# Editing a minibinder against TM_1570

A tryptophan, set beside a phenylalanine on a helix, was the most distinctive residue of the site studied on TM_1570, an uncharacterized protein from Thermotoga maritima.

Target sequence: MLEKVYVALIHYPIKGKDGSIISTAVTNLDVHDIARTARTYNLKGYYIVTNLRAQQDMVSKMLKFWREGFGSRYNPSRAESLKLVKLKSYLEDVLEDIESVEGERPLIFFTSAKKRENDISFEEGRRIIIETEKPVLILLGTGWGLPDEILEISDYVLEPIRAQSDFNHLSVRAAAAIIIDRLIGENYARRD

Starting minibinder, 88 residues: YVFSDDDADEILDLLSDLFGDAVSIEIIERKTIDADGNTALAVARITDADGEKAYAAVVQSAEDSGGEFDPDKALIYFYENEDFLKLR

A model of the two together, with the target as the first chain:
Amino acid sequence: MLEKVYVALIHYPIKGKDGSIISTAVTNLDVHDIARTARTYNLKGYYIVTNLRAQQDMVSKMLKFWREGFGSRYNPSRAESLKLVKLKSYLEDVLEDIESVEGERPLIFFTSAKKRENDISFEEGRRIIIETEKPVLILLGTGWGLPDEILEISDYVLEPIRAQSDFNHLSVRAAAAIIIDRLIGENYARRD
Amino acid sequence: YVFSDDDADEILDLLSDLFGDAVSIEIIERKTIDADGNTALAVARITDADGEKAYAAVVQSAEDSGGEFDPDKALIYFYENEDFLKLR
């Protein structure tokens, strides 16, 4: 169901360089740019997941400013994209919110910069999204990636973004745009 | 640690991207805000065509960035009035 697709940017739990579980900081560019991508592709929601209260407070104030405050009067298109954003403390809160809105838990797509066993192609992922009656949640990781505990609850693992080189350092906002386009963009354009 | 003139230019570019062309944006303060000298603050004032003002406080640790403004590491807070200026 293309109208029931969600994305979540996970700041906790995240792998650190040494393999430990950490929290990462939410950046203004990630909030704004992923929200614009999500709105452009008509996603139903964009979750930001962070357990850190200071990060939650920063994101909440930023969202209020752009939705209701000075920013909304001046840049209404940015305010519109940011209306998709929901802030949650944990991934389970996201799953519960989607279930409350859609009536059932989503299919969970795990993403990784590295090749994983039993991953599916973007083409297979696109087919699943089109054919399922369930909502879909695409997980985006920060830092050194999504940890195995997130993999264990995921329904599908997407293949990594591959290009003509072994340079693999895309920002998460660039990766999000590529993933979302590969999963839902071309199918809509080619419905004939 | 204090944001350089080059850092201030990058901060203005970021804020201009967020707000667009119909506001004016001015850095009104740059300073160090912690006892250890590790954290930089910049305050920008955003003025729309009607003269209404908003403010951005940009905060960054030198430890996080290596001493240069990094939009992926900086914390940015927005305010609609001047009250926060008394606390800076």

All structures and binding effects described here were predicted by computation, and none was measured. Each variant was built on the best design so far, called the template, and compared with it. The starting design, which could not be placed confidently on the target, was the first template.

## 1. D17E+E80I

Predicted binding was weaker with D17E+E80I. The edits lengthened an acidic side chain in the binder's first helix and replaced an acid on its fourth strand with a branched hydrocarbon. Neither design had a reliable pose, so contacts could not explain the loss.

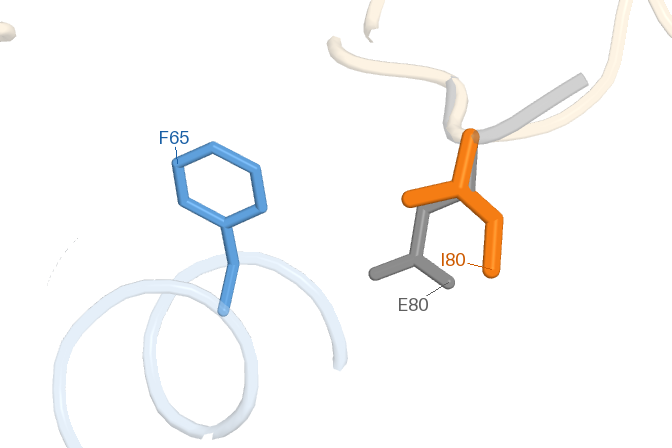
E80I near target F65, with the old binder laid onto the new pose, the old side chain in gray, the new one in orange and the target residue in blue. Here and below, any dashes link polar atoms that lie close in one sampled model; the text goes by what most predictions agree on, which may be fewer bonds.

## 2. A22M+A54V

A22M+A54V was also expected to hurt binding. Alanines in a binder loop and the third strand became larger hydrophobic residues, but the binder's placement stayed uncertain, and the edits were dropped.

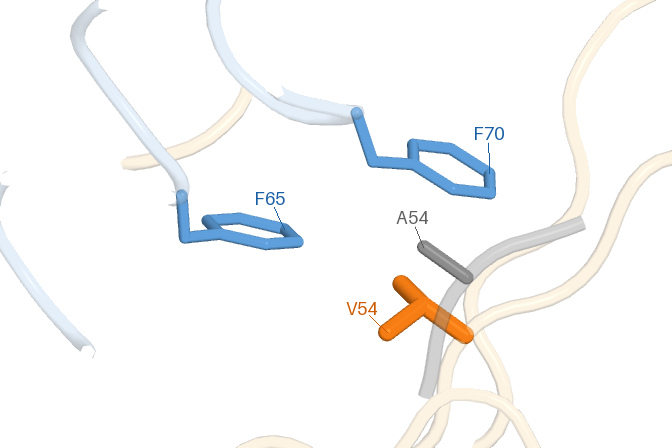
A54V with target F65 and F70.

## 3. L18F+I76F

L18F+I76F left predicted binding about the same. Aromatic rings replaced aliphatic side chains in the first helix and fourth strand without yielding a dependable pose, and the template was retained.

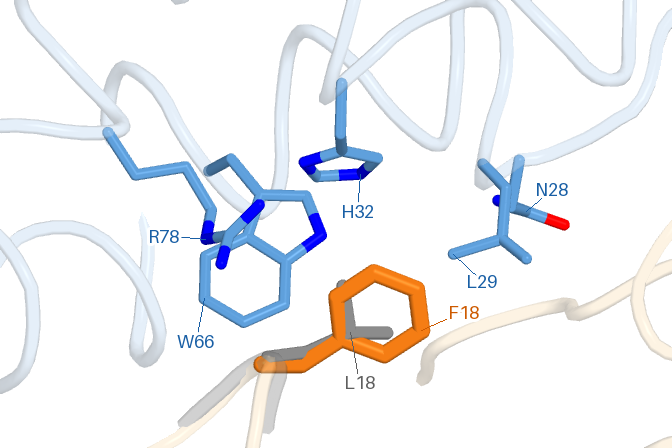
L18F with target N28, L29, H32, W66 and R78.

## 4. I76F+E80D

Predicted binding was essentially unchanged by I76F+E80D. The same phenylalanine now came with a shorter acid on the fourth strand. The interface remained undefined, and neither edit was kept.

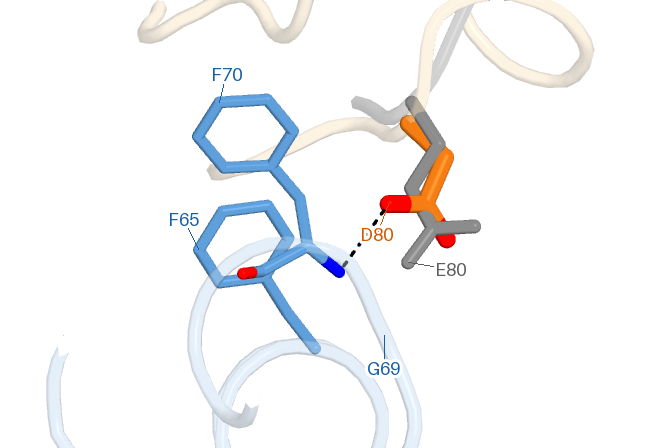
E80D with target F65, G69 and F70.

## 5. E52W+F78I

E52W+F78I made little difference to predicted binding. The binder gained an aromatic ring on its third strand and lost one from its fourth, still without a trustworthy position on the target. The template stood.

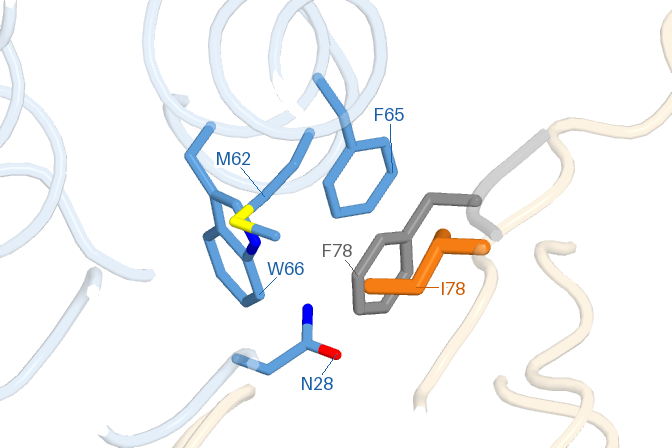
F78I with target N28, M62, F65 and W66.

## 6. I76H+Y77F

I76H+Y77F brought a slight predicted loss and was set aside. One fourth-strand position became more polar while its neighbor lost a hydroxyl. With the pose unresolved, the cause was unclear.

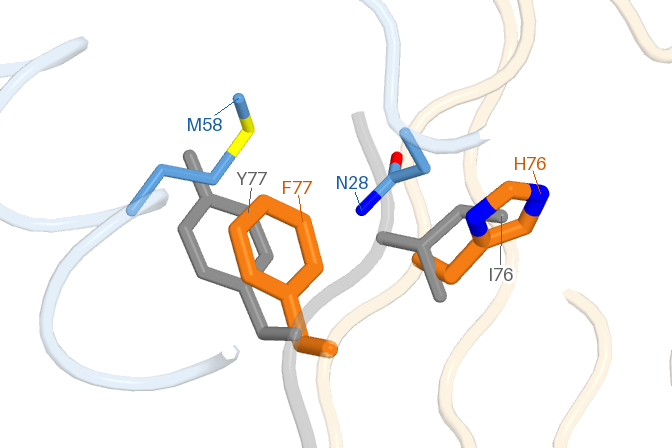
I76H+Y77F with target N28 and M58.

## 7. L18Y+I76R

L18Y+I76R was predicted to diminish binding. It put a phenol ring in the first helix and a positive charge on the fourth strand. No reliable contacts showed which mattered, and the starting design remained the template.

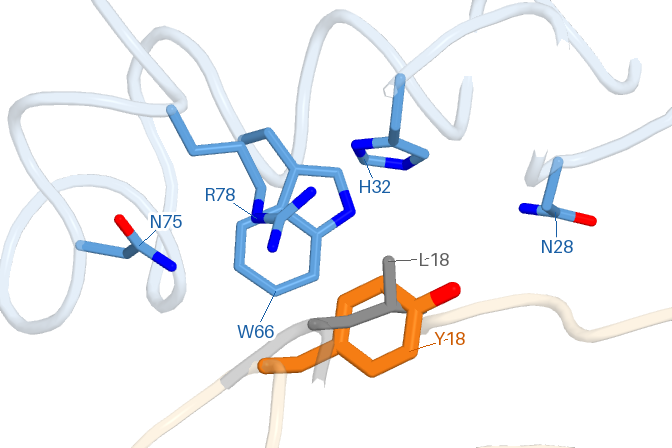
L18Y with target N28, H32, W66, N75 and R78.

## 8. E80D+L85E

With E80D+L85E, predicted binding was roughly unchanged. This variant could be placed on the target: binder D80 formed a hydrogen bond to the backbone of target F70, while E85, in the binder's second helix, made no lasting contact. A plausible hydrogen bond did not amount to a gain, and the edits were left behind.

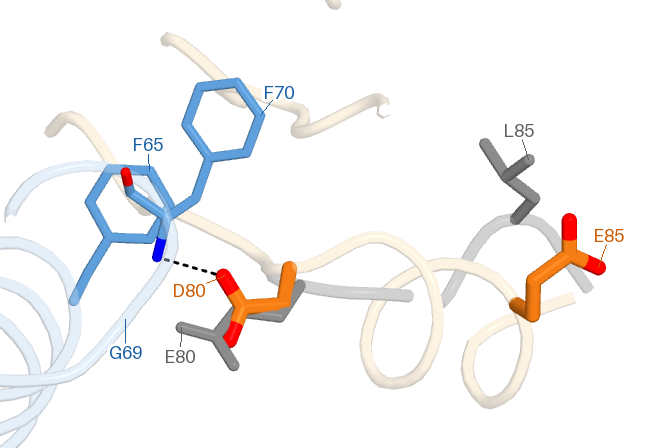
E80D+L85E with target F65, G69 and F70.

## 9. K73D+F78W

Predicted binding was far stronger with K73D+F78W, which became the template. Where the starting design had no defined interface, W78 on the binder's fourth strand now lay against target N28, M62, F65 and W66 and formed a hydrogen bond to N28. Binder D73, in a loop, only grazed target T27.

Tryptophan offers a broader face than phenylalanine to methionine and aromatic neighbors, and its ring NH can donate a hydrogen bond. That made F78W the likelier source of the gain, although the edits were not tested separately.

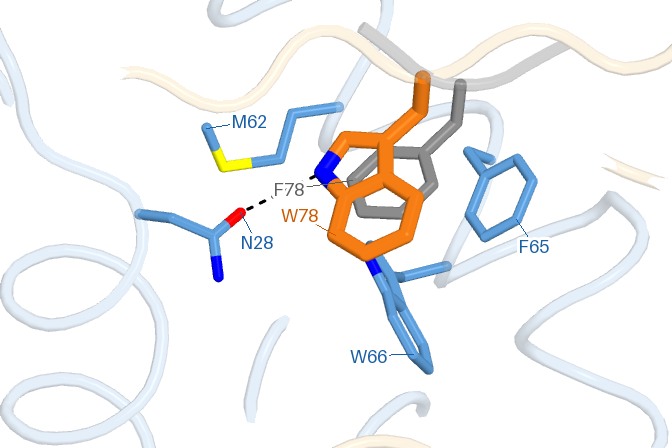
F78W with target N28, M62, F65 and W66.

## 10. L14V+E52Y

L14V+E52Y reduced predicted binding and was not kept. In the binder's first helix, L14 had rested on target L29, which the shorter valine scarcely reached. On the third strand, E52 had only brushed target F70, and tyrosine merely skimmed F70 and R73.

Elsewhere, binder E80 lost its packing against target F70. Binder D48 gained a salt bridge to target R73, and binder Y79 and D83 picked up contacts with target K61. The lost packing may have outweighed these additions.

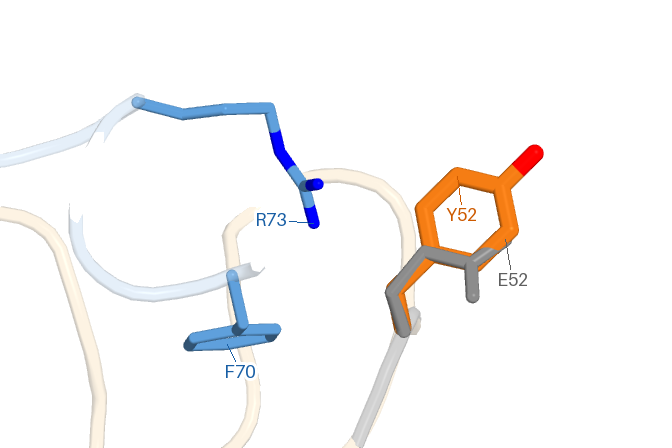
E52Y with target F70 and R73.

## 11. L18Y+Y77W

L18Y+Y77W was predicted to boost binding, and both edits entered the template. Like the leucine before it, binder Y18 contacted target H32 and W66 and made a backbone hydrogen bond to target N75. It added a hydrogen bond to target N28 and traded a backbone hydrogen bond to target R78 for packing against that residue. A ring tipped with a hydroxyl plausibly suited this partly aromatic, partly polar patch.

Binder W77 lay against target M58, as Y77 had. Binder D48 also gained a salt bridge to target R73, and binder Y79 met target K61. L18Y had been part of a predicted loss in variant 7, so any benefit from it apparently depended on the accompanying edit or the template.

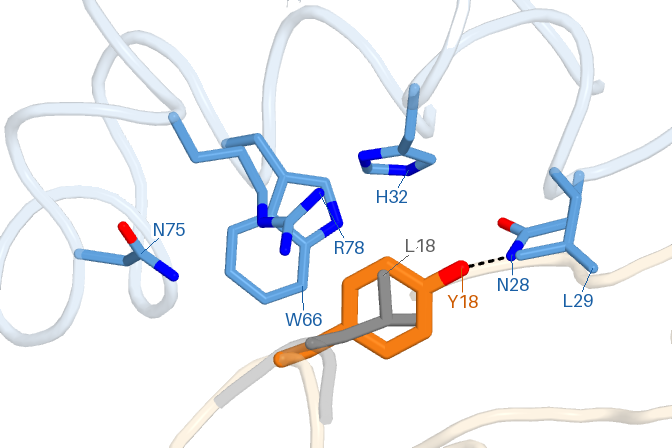
L18Y with target N28, L29, H32, W66, N75 and R78.

## 12. W77F+W78F

W77F+W78F caused a large predicted loss and was discarded. In the template, binder W77 covered target M58, while binder W78 contacted target M62, F65 and W66 and hydrogen-bonded to N28. With smaller rings that lacked an NH, the binder no longer had a credible pose, suggesting that at least one tryptophan anchored it.

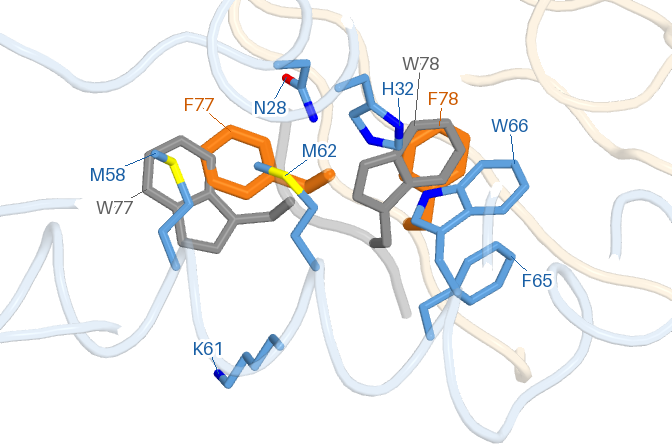
W77F+W78F with target N28, H32, M58, K61, M62, F65 and W66.

## 13. F19W+D48H

Predicted binding was much weaker with F19W+D48H, so the template stayed. F19, in the binder's first helix, had nestled among target F65, W66 and F70. D48, on its second strand, had touched target F70 and Y74, with a salt bridge to R73 and a hydrogen bond to Y74.

The variant could not be placed reliably. Tryptophan may have been too bulky for the aromatic cluster, or histidine may have removed a useful charge pairing.

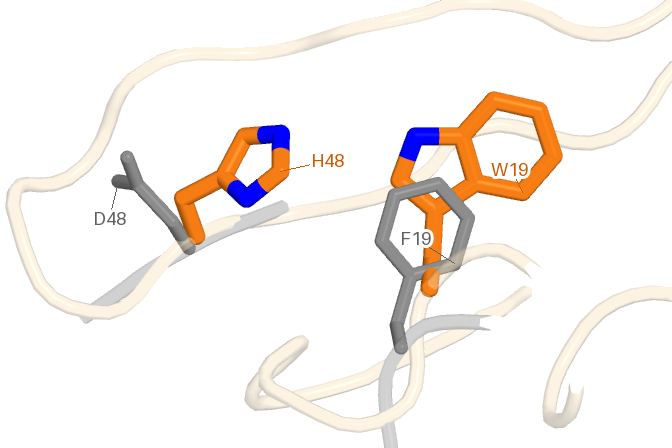
F19W+D48H, with the old binder laid onto the new pose and no target residue near enough to draw.

## 14. D72L+W78F

D72L+W78F was expected to hurt binding severely and was rejected. The pose again became uncertain. Leucine could not form the salt bridge that binder loop residue D72 had made with target R173, and phenylalanine offered less surface to target M62, F65 and W66. The recurrence of W78F in a large loss cast suspicion on it, though the missing charge could also have contributed.

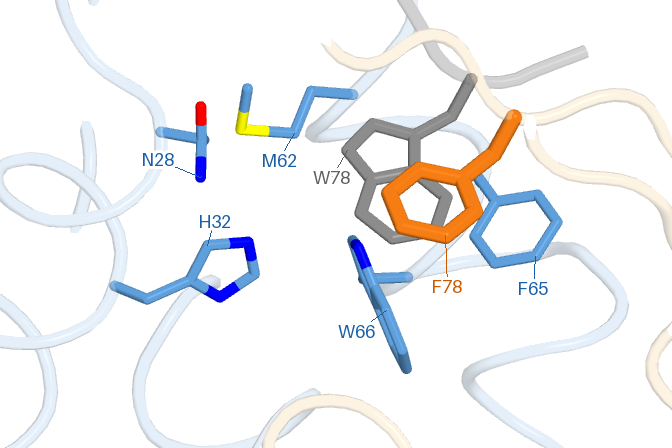
W78F with target N28, H32, M62, F65 and W66.

## 15. L75Q+N81D

Predicted binding was improved by L75Q+N81D, and the pair was carried forward. On the binder's fourth strand, L75 had leaned on target A25, T27 and M58. Glutamine kept the M58 contact and formed hydrogen bonds to target Q55 and the backbone of target V26. Its amide could engage polar groups that leucine could only cover, a likely reason for the gain.

Position 81, in the binder's second helix, had no persistent target contact before or after, although an indirect effect remained possible. The gain came despite binder E80 losing its packing against target F65.

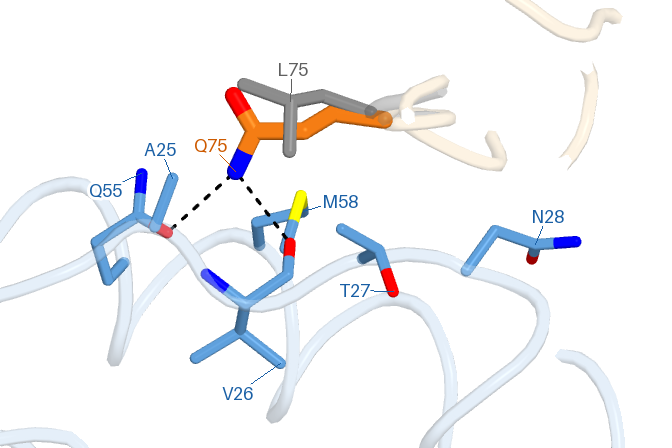
L75Q with target A25, V26, T27, N28, Q55 and M58.

## 16. W77Y+W78F

W77Y+W78F sharply reduced predicted binding, and the template kept its tryptophans. Binder Y77 still reached target M58, but binder F78 held only target F65 and W66, losing M62. Binder V23 and D48 also lost their packing against target F70, as did binder Y18 against target R78.

Binder L14 gained contact with target L29, while binder D17 formed a salt bridge to target R36 but approached the like-charged target D33. These shifts suggested that the smaller rings seated the binder differently, with position 78 again the main suspect.

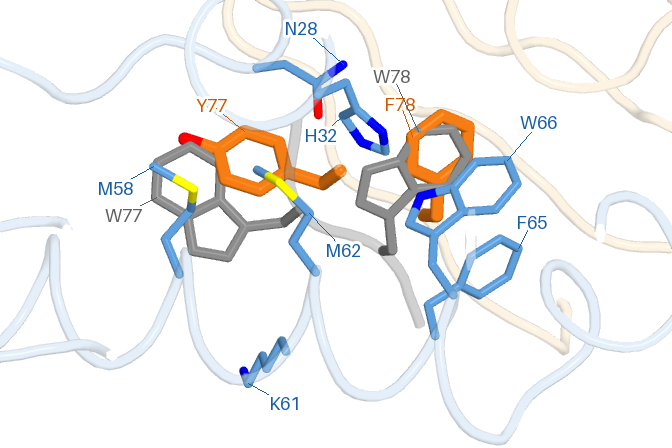
W77Y+W78F with target N28, H32, M58, K61, M62, F65 and W66.

## 17. I46A+A74H

A large predicted loss followed I46A+A74H, and neither edit was adopted. I46, on the binder's second strand, had pressed against target F70, and binder loop residue A74 had shared a backbone-to-backbone hydrogen bond with target N28. The variant had no dependable pose. Alanine may have left a gap beside target F70, or histidine may have crowded the close approach of the backbones.

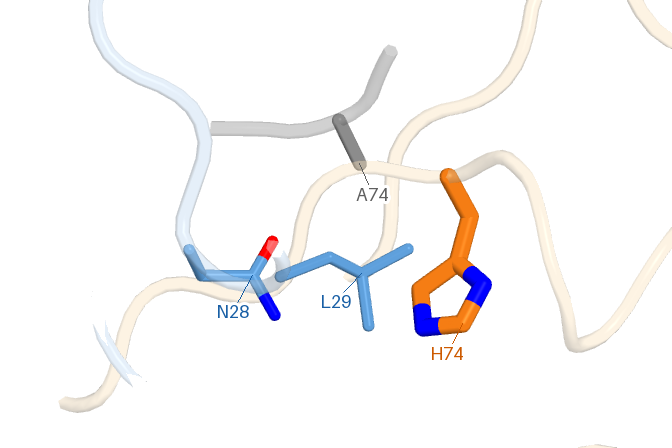
A74H with target N28 and L29.

## The best design and what the target favored

Variant 15 was the best overall, carrying L18Y+K73D+L75Q+Y77W+F78W+N81D. Its predicted binding was far stronger than that of the starting design, and its interface was modelled with moderate confidence.

Final sequence: YVFSDDDADEILDLLSDYFGDAVSIEIIERKTIDADGNTALAVARITDADGEKAYAAVVQSAEDSGGEFDPDDAQIWWYEDEDFLKLR

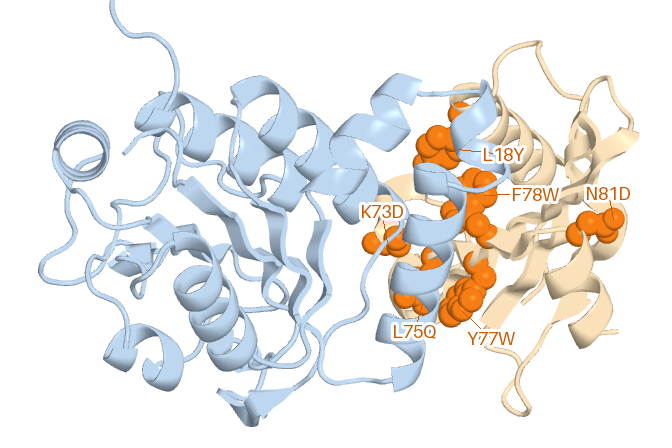
The whole final complex, with the target in pale blue, the binder in pale orange and side chains that differ from the start as orange spheres.

Above all, the predictions favored tryptophan at binder position 78, against target M62, F65 and W66, with an aromatic neighbor at 77 over target M58. Around this center they favored side chains that combined packing with hydrogen bonding: tyrosine at binder position 18 near target N28, H32 and W66, and glutamine at binder position 75 near target V26 and Q55. Because edits came in pairs, these individual preferences remained inferences.

Hydrophobic binder residues F19, V23, I46 and A54 gathered around target F70, and the binder's acids D48 and D72 paired with target R73 and R173, respectively. The predictions argued against variants that shrank binder W78 or I46, enlarged F19 or A74, or removed those acids. They favored a closely fitted aromatic center, bordered by hydrogen bonds and by acids facing the target's arginines.